Design review: a 70-residue minibinder against an archaeal Roadblock/LAMTOR2 domain protein

The target is a Roadblock/LAMTOR2 domain-containing protein from Archaea, and the sequence used here may be one domain of it. Domains of this family are best known from dynein light chains and from regulators of small GTPases.

Target sequence: MVTTKEMLDKILSDLESAGGVELSAIVSRHGLLMVSTESGILSSEAFAALTATLYMSAESTTTRLSDEVPKSIIVETGTKHVVTVEAGPKALLVVLADNAGSLGLILNDMKSASEKIAKIL

Starting binder sequence: PSNWELYQMLTPAQQDEFNDFMDDRLRGLAPVIAGKPDGTPYSREAIARATDQVVADMRAKLEELVRENS

Predicted starting complex, target first:
């Protein structure tokens, strides 16, 4: 028997195994944490709420600009990338990655993962 | 139980109600993150408290809706 949580956990585990991805989480568009790496900042409900808020603001911005939705949101700090992408109509996929990794590969891996998440949710 | 587990116990109509509730609360965070009307920032502590309150409101709303099913 494989539960929804177990399927989503495996998707995150595979994403993290691809390299460059330090932490990952699946968050509802409404700020609810669904599944995350077992520990770390992405496992907090507060971080999930903040991610959803950031996405709302980005969506408002791109809608006002050109009537589009974001494909991805990339936030770069001095050491990390925090990347958020859509994972179907109900969810967001969030990744924390070190700046040393290939952002292009990370985005491509996230696209593959987000498609799998969308089929489950 | 986790918030996700409580959410899964809700009917589709209750999930819609919860989602609308959360959208409203999340919209309320943006002004706090953006800063006070006079242009000064809220402290990092004040922003954290506002975020923690949204998380507390989330849990309370889930528990309220679950109780309505009994």
């Amino acid at each position: 028997m494989v539960t929804t949580k177990e399927m989503l956990d495996k998707i995150l585990s595979d994403l993290e195994s691809a390299g460059g991805v330090e932490l990952s989480a699946i968050v509802s568009r409404h700020g609810l944490l669904m599944v995350s790496t077992e520990s770390g900042i992405l496992s907090s409900e507060a971080f999930a709420a903040l991610t959803a808020t950031l996405y709302m603001s980005a969506e408002s911005t791109t809608t006002r600009l050109s009537d589009e939705v974001p494909k991805s949101i990339i936030v770069e700090t001095g050491t990390k990338h925090v990347v958020t992408v859509e994972a179907g109509p109900k969810a967001l996929l969030v990744v924390l990655a070190d700046n040393a990794g290939s952002l292009g590969l990370i985005l491509n891996d996230m696209k593959s993962a987000s498609e799998k998440i969308a089929k489950i949710l | 139980p986790s918030n996700w587990e409580l959410y899964q116990m809700l009917t589709p109509a209750q999930q819609d109600e919860f989602n609308d509730f959360m959208d409203d609360r999340l919209r309320g965070l943006a002004p706090v993150i953006a800063g006070k009307p006079d242009g000064t920032p809220y402290s990092r502590e004040a922003i954290a408290r506002a975020t923690d309150q949204v998380v507390a409101d989330m849990r309370a709303k889930l528990e309220e809706l679950v109780r309505e099913n009994s």

The site combines three parts of the target: the helical residues T4, K5 and L8; a loop running from R29 to L33, followed by M34 in a strand; and a helical face made of E45, A46, A49, L50, A52, T53 and M56. Much of it is greasy, with polar or charged points at K5, H30, E45 and T53. The binder meets it with three helices. In helix 1, N3 hydrogen-bonds to target E45, while W4 and Y7 cover L32. In helix 2, N19, M22, D23 and L26 gather around H30, and L26 also reaches A49 and M56. In helix 3, T51 and V55 lie against the E45, A46 and L50 area, and M58 touches L32.

Everything below, structures and outcomes alike, was computed by a prediction model rather than measured, and real binding may differ. Each round was compared with the baseline, meaning the best design up to that point.

Round 1 combined N3T/L26S/L29Y. It came out behind in the prediction, and the baseline stayed. T3 kept a hydrogen bond to target E45 and added one from its own backbone, and Y29 packed against L50 and T53, which L29 had only grazed. S26, however, lost all of L26's contacts with H30, A49 and M56, and the whole pose shifted. The small polar serine probably left a greasy patch uncovered, though the three substitutions cannot be separated.

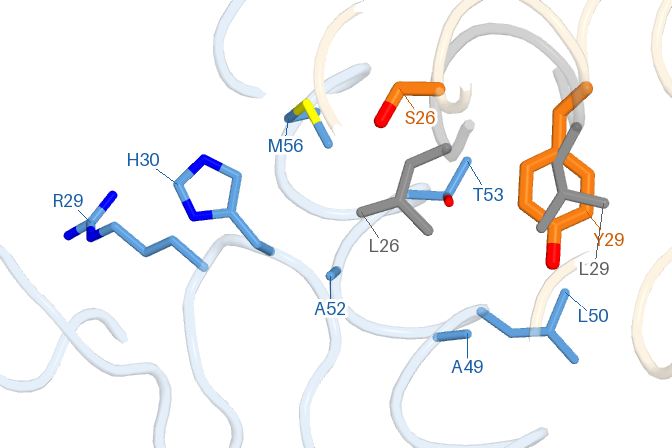
Close-up of L26S and L29Y, with the old side chains in gray, the new ones in orange and target residues including H30, A49, L50 and M56 in blue. These views use one predicted model apiece and draw its polar contacts as dashes; the text counts only contacts that most of the models share.

Round 2 combined N3D/Y7F/L26E, and it underperformed the baseline in silico. D3 placed a negative charge near target E45, which is also negative, where N3 had made a hydrogen bond. F7 still packed on L32. E26 kept A49 and M56 and gained a hydrogen bond to T53, but gave up H30. Repulsion at E45 is a plausible cost, but the round does not show which substitution mattered most.

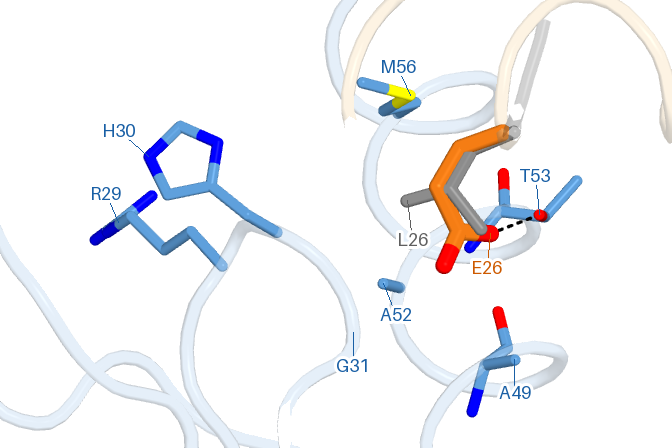
Close-up of L26E, with target residues including H30, A49, T53 and M56.

Round 3 tried M58L alone, in helix 3. The variant fell behind the baseline in the prediction. M58 had packed on target L32, whereas L58 packed on E45 instead. Both side chains are greasy, so the likelier problem is where the shorter leucine ended up: beside a charged residue rather than a greasy one.

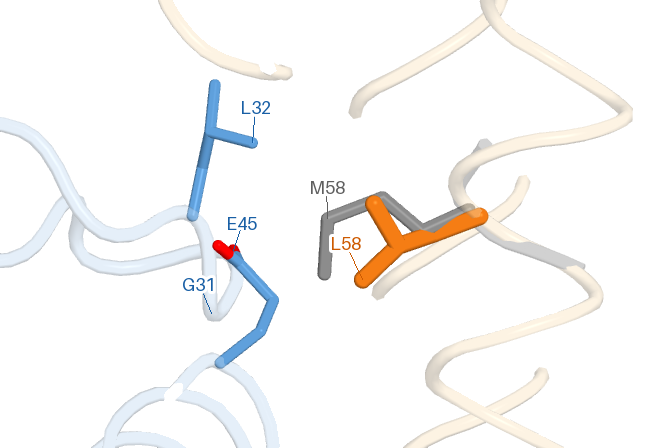
Close-up of M58L, with target residues G31, L32 and E45.

Round 4 tested L26F, again a single substitution. It ranked below the baseline in silico. Judged at position 26 alone, this looks odd, because F26 kept H30, A49 and M56 and added G31 and A52. F18 also gained contact with L32, and M58 with G31. Elsewhere, though, N3 lost its hydrogen bond to E45 and M22 came away from H30. The bulkier ring may have been accommodated at its neighbours' expense.

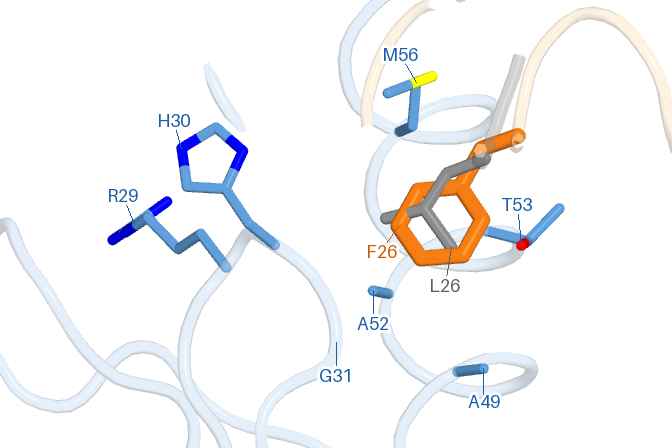
Close-up of L26F, with target residues including H30, G31, A49, A52 and M56.

Round 5 changed Y42R, in a binder loop away from the interface. The substitution outperformed the baseline by a wide margin in silico, and R42 was carried forward. Neither the tyrosine nor the arginine made a lasting contact with the target, so the contacts do not explain the gain. Whatever the arginine contributes in the model appears to be indirect.

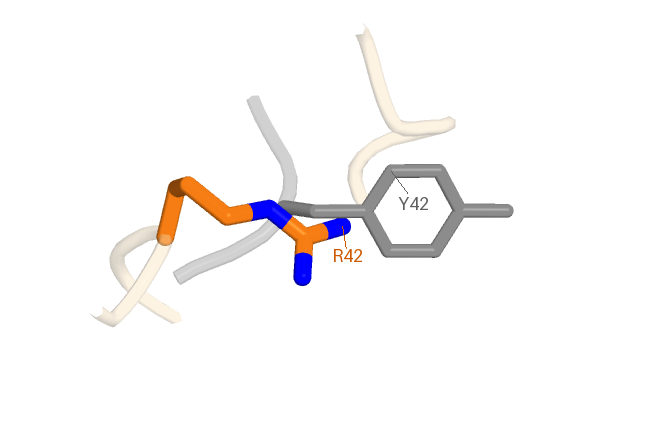
Close-up of Y42R, where no target residue lies close enough to be drawn.

Round 6 tested D23N, in the middle of helix 2. It came out behind, and the baseline was unchanged. N23 kept the hydrogen bond to target H30 and packed on M56, so little was lost on paper. What did disappear was the negative charge. Histidine can carry a positive charge, so an acid may suit this spot better than its neutral counterpart, but that is an inference.

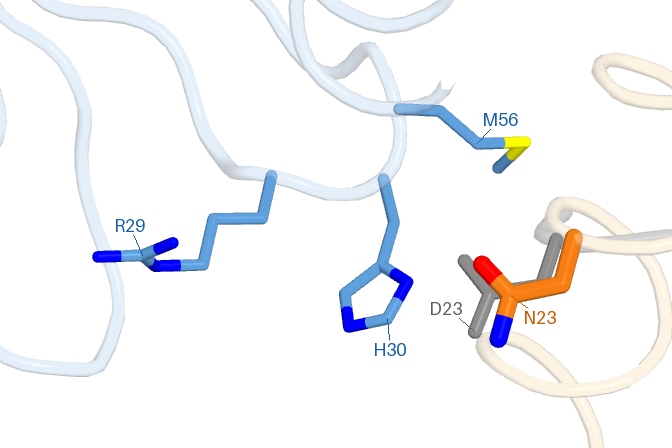
Close-up of D23N, with target residues R29, H30 and M56.

Round 7 combined W4F/E45A/S70Q, where E45 is the binder's own helix 3 residue, not the target's E45. The design finished level with the baseline in the prediction, so it was not adopted. F4 kept M34 but let go of L32, while D23 gained packing on H30. Binder positions 45 and 70 touched nothing before or after. A smaller aromatic at position 4 seems tolerable, although opposing effects could be hidden in the combination.

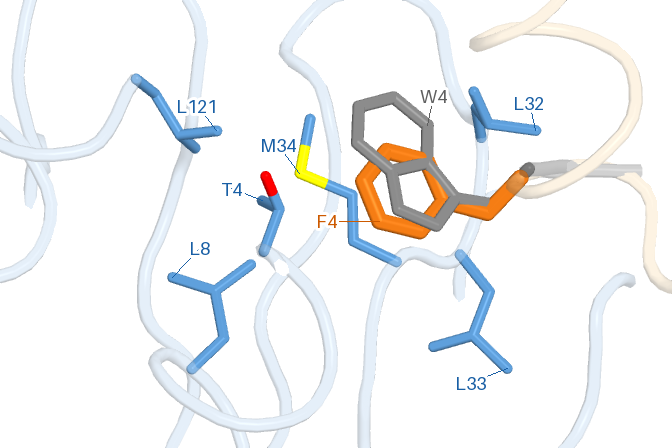
Close-up of W4F, with target residues including T4, L8, L32 and M34.

Round 8 tested Y7G, in helix 1. It trailed the baseline in silico. Y7 had packed on target L32, and glycine, with no side chain to offer, touched nothing. F18 from helix 2 moved onto L32, but that did not make up the difference. The simplest reading is that the site wants a real side chain at position 7.

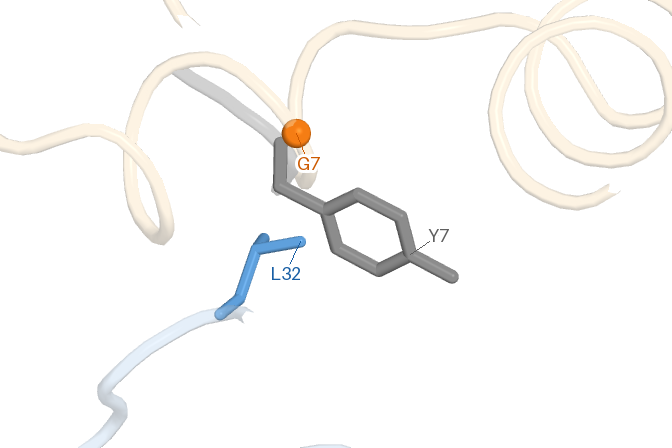
Close-up of Y7G, with target residue L32.

Round 9 replaced a proline in helix 2 with alanine, P31A. The change came out ahead in the prediction and became part of the baseline, alongside R42. Neither residue had a steady contact with the target, so the interface offers no explanation. Proline generally sits poorly within a helix and alanine sits well, so a better-formed helix 2 is a reasonable guess.

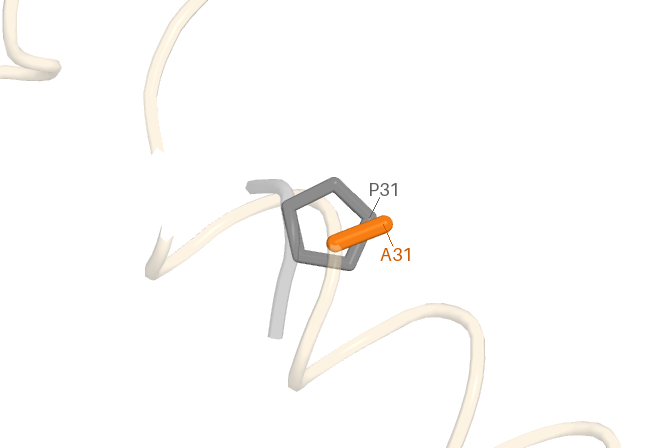
Close-up of P31A, where no target residue lies close enough to be drawn.

Round 10 combined L26E/A30G/M58R. It underperformed by a wide margin in silico, and the baseline held. The model could not place this binder reliably, so there are no new contacts to interpret. What was at stake is known: L26 had covered H30, A49 and M56, M58 had covered L32, and A30 had lightly brushed T53 and S57. Putting charges at two greasy contact points probably hurt, but the share of each substitution is unknown.

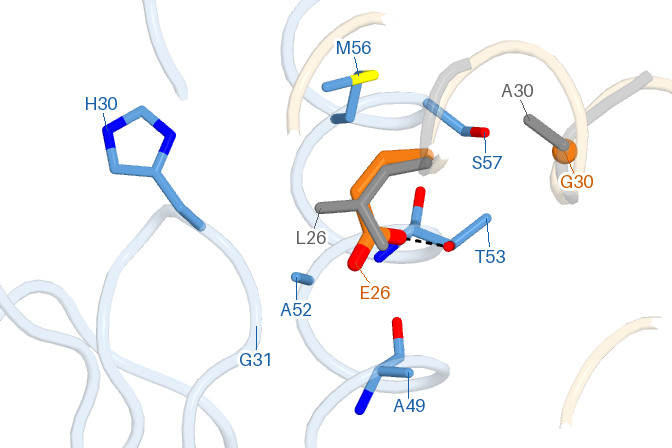
Close-up of L26E and A30G, with target residues including H30, A49, T53, M56 and S57.

Round 11 tested D52T, in helix 3 at the rim of the interface. There was no real difference from the baseline in the prediction, so D52 stayed. The aspartate had only grazed target A46, and the threonine made no steady contact at all. With so little contact to lose, a neutral result is unsurprising.

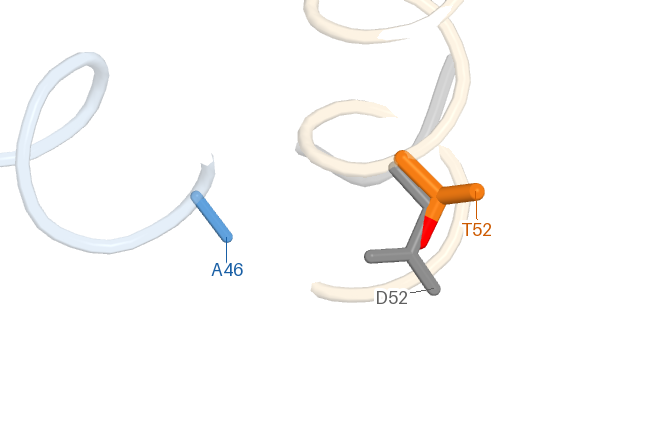
Close-up of D52T, with target residue A46.

Round 12 returned to L26E, this time alone. It came out behind the baseline. E26 still packed on A49 and M56, and its side chain formed hydrogen bonds to T53, including to that residue's backbone, but the packing on H30 was gone. Here the loss belongs to this one substitution. The new hydrogen bonds apparently did not repay the cost of placing a charge on a largely greasy surface.

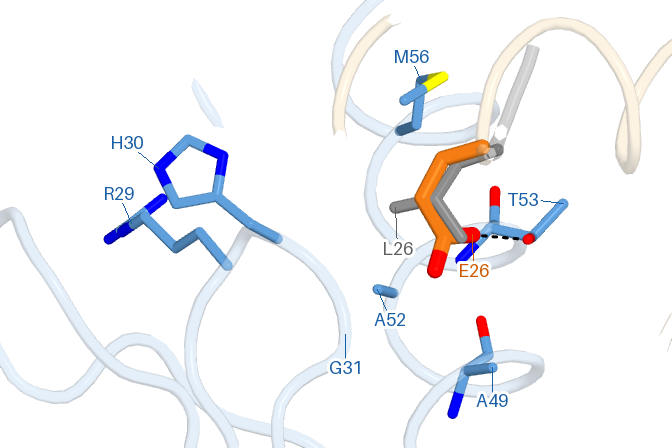
Close-up of L26E on the updated baseline, with target residues including H30, A49, T53 and M56.

Round 13 combined N3Q/L29R/M58F, and it fell far behind in silico. Q3 packed on L32 and E45 but lost the hydrogen bond to E45. R29 merely grazed L50 and T53, as L29 had. F58 made only glancing contact with H30, G31, L32 and A49, where M58 had packed properly on L32. F18 and M22 picked up L32, yet L26 lost H30 and R27 lost M56. The bulky ring at 58 may have fitted badly, but the three effects remain tangled.

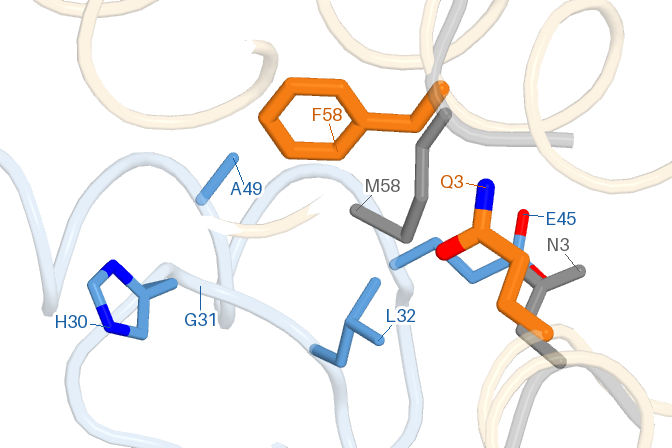
Close-up of N3Q and M58F, with target residues H30, G31, L32, E45 and A49.

Round 14 combined P1M/W4F/T40S. It performed on a par with the baseline in the prediction and was not carried forward. In the current baseline, W4 packed broadly on T4, K5, L8, L32 and M34, whereas F4 kept only M34. Positions 1 and 40 touched nothing in either version. As in round 7, a large drop in contact at position 4 came with no clear penalty, so the tryptophan's extra reach may be worth little here.

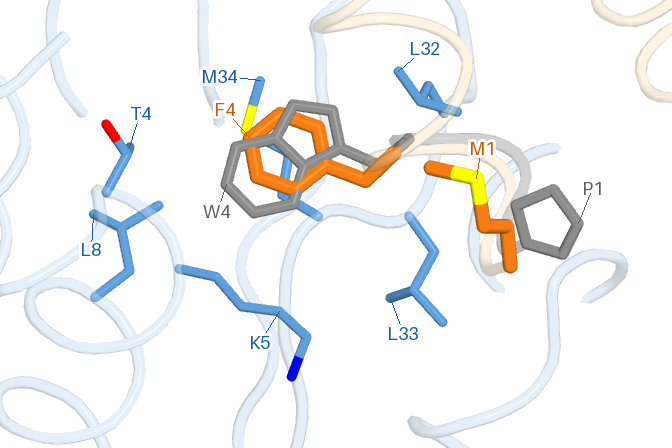
Close-up of P1M and W4F, with target residues including T4, K5, L8, L32 and M34.

Round 15 combined S2D/N3S/W4F, all near the start of the binder. The trio outperformed the baseline in silico, and all three substitutions were carried forward. D2 formed a salt bridge with target K5, where S2 had touched nothing, and E5 gained one with K5 too. S3 kept the hydrogen bond to E45 but not the packing, and F4 packed on K5, L8 and M34. Acids facing a lysine are a likely source of the gain, though no single substitution can be credited.

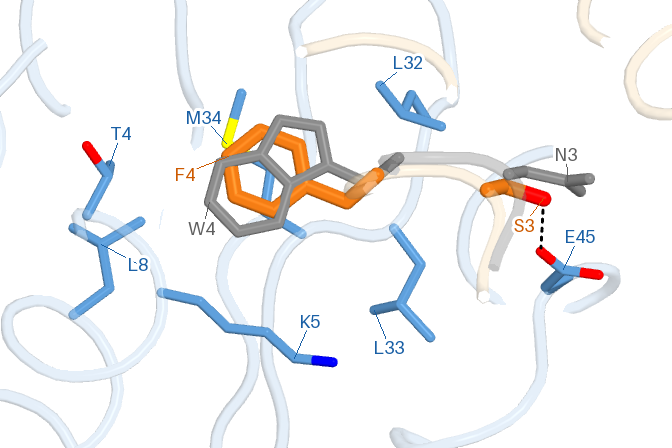
Close-up of N3S and W4F, with target residues including K5, L8, M34 and E45.

Round 16 combined M22N/L26R/T51F. The result was far behind the baseline in the prediction. On paper it gained polar contacts: N22 hydrogen-bonded to the backbone of H30, and R26 to the backbones of R29 and H30 and to T53. F51 kept A46 and L50, and D23 packed on H30. Against that, position 26 lost M56, as did R27, and E5 lost its salt bridge with K5. Polar side chains probably replaced greasy cover poorly, but the blame cannot be divided.

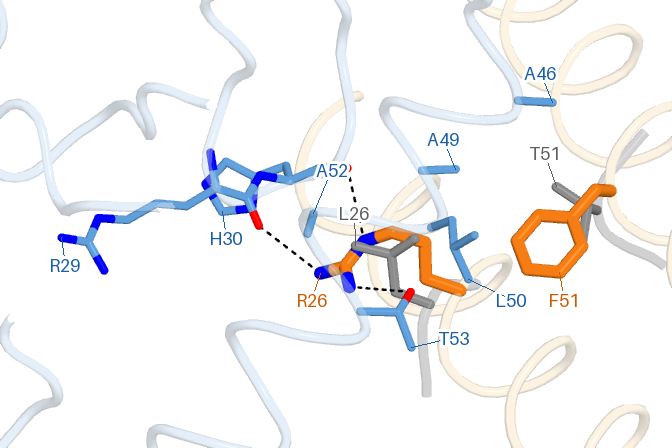
Close-up of L26R and T51F, with target residues including R29, H30, A46, L50 and T53.

Round 17 tested F4Y alone, and it matched the baseline in silico without displacing it. Y4 still packed on K5 and M34 but dropped L8. The two side chains are both aromatic and similar in size, which fits the even result; the added hydroxyl brought no visible new contact.

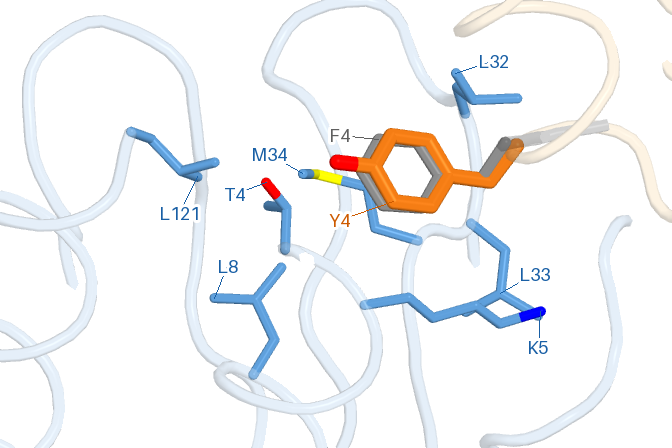
Close-up of F4Y, with target residues including K5, L8, L32 and M34.

Round 18 tested S3I alone. It came out behind, and S3 stayed. I3 packed on L32 and E45, and F4 gained L32, but the hydrogen bond to E45 vanished, as did the salt bridge between E5 and K5. A greasy side chain cannot replace a polar one beside a charged glutamate, which probably outweighed the added packing.

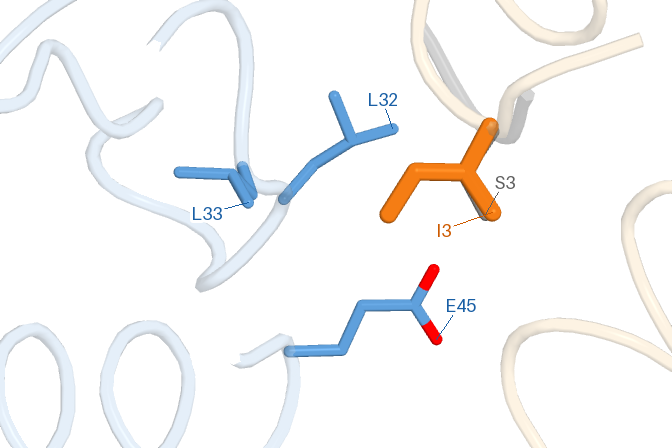
Close-up of S3I, with target residues L32, L33 and E45.

The best design overall is therefore the round 15 binder, which carries S2D, N3S, W4F, P31A and Y42R. It outperformed the starting design by a wide margin in silico, and its interface was predicted with confidence.

Final binder sequence: PDSFELYQMLTPAQQDEFNDFMDDRLRGLAAVIAGKPDGTPRSREAIARATDQVVADMRAKLEELVRENS

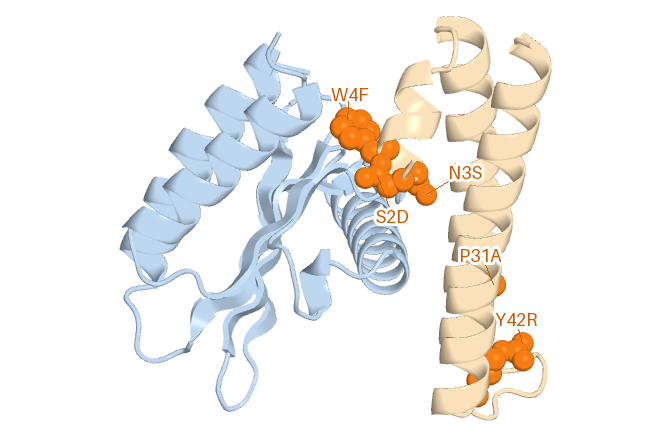
The whole final complex, with the target in pale blue, the binder in pale orange and the side chains that differ from the start as orange spheres.

What the predictions favor for this target is a greasy core with well-placed polar contacts at its edge. Position 26 carries the center, over H30, A49 and M56, and leucine is the side chain to keep. Phenylalanine and glutamate each fell behind alone, and serine and arginine did so in combinations. Position 58 favors methionine against L32: leucine lost ground alone, while phenylalanine and arginine appeared only in combinations that did badly. Position 7 needs a side chain that covers L32, so glycine should be avoided; whether phenylalanine would serve was never isolated.

Position 3, beside target E45, favors a small polar residue that can hydrogen-bond. Serine was in the best design and isoleucine fell behind alone. Threonine, aspartate and glutamine sat in losing combinations, so their own effects are uncertain, though an acid next to E45 is a poor bet on charge grounds. Position 4 accepts an aromatic, with phenylalanine and tyrosine about equal. Acids at positions 2 and 5 can pair with K5, a promising feature whose separate worth was not tested. At position 23, facing H30, aspartate was favored over asparagine.

Two gains came from residues that never touch the target, R42 and A31, so positions outside the interface deserve attention too. The broader caution is that extra contacts did not guarantee a better prediction: several substitutions added packing or hydrogen bonds and still fell behind, often while contacts elsewhere were lost.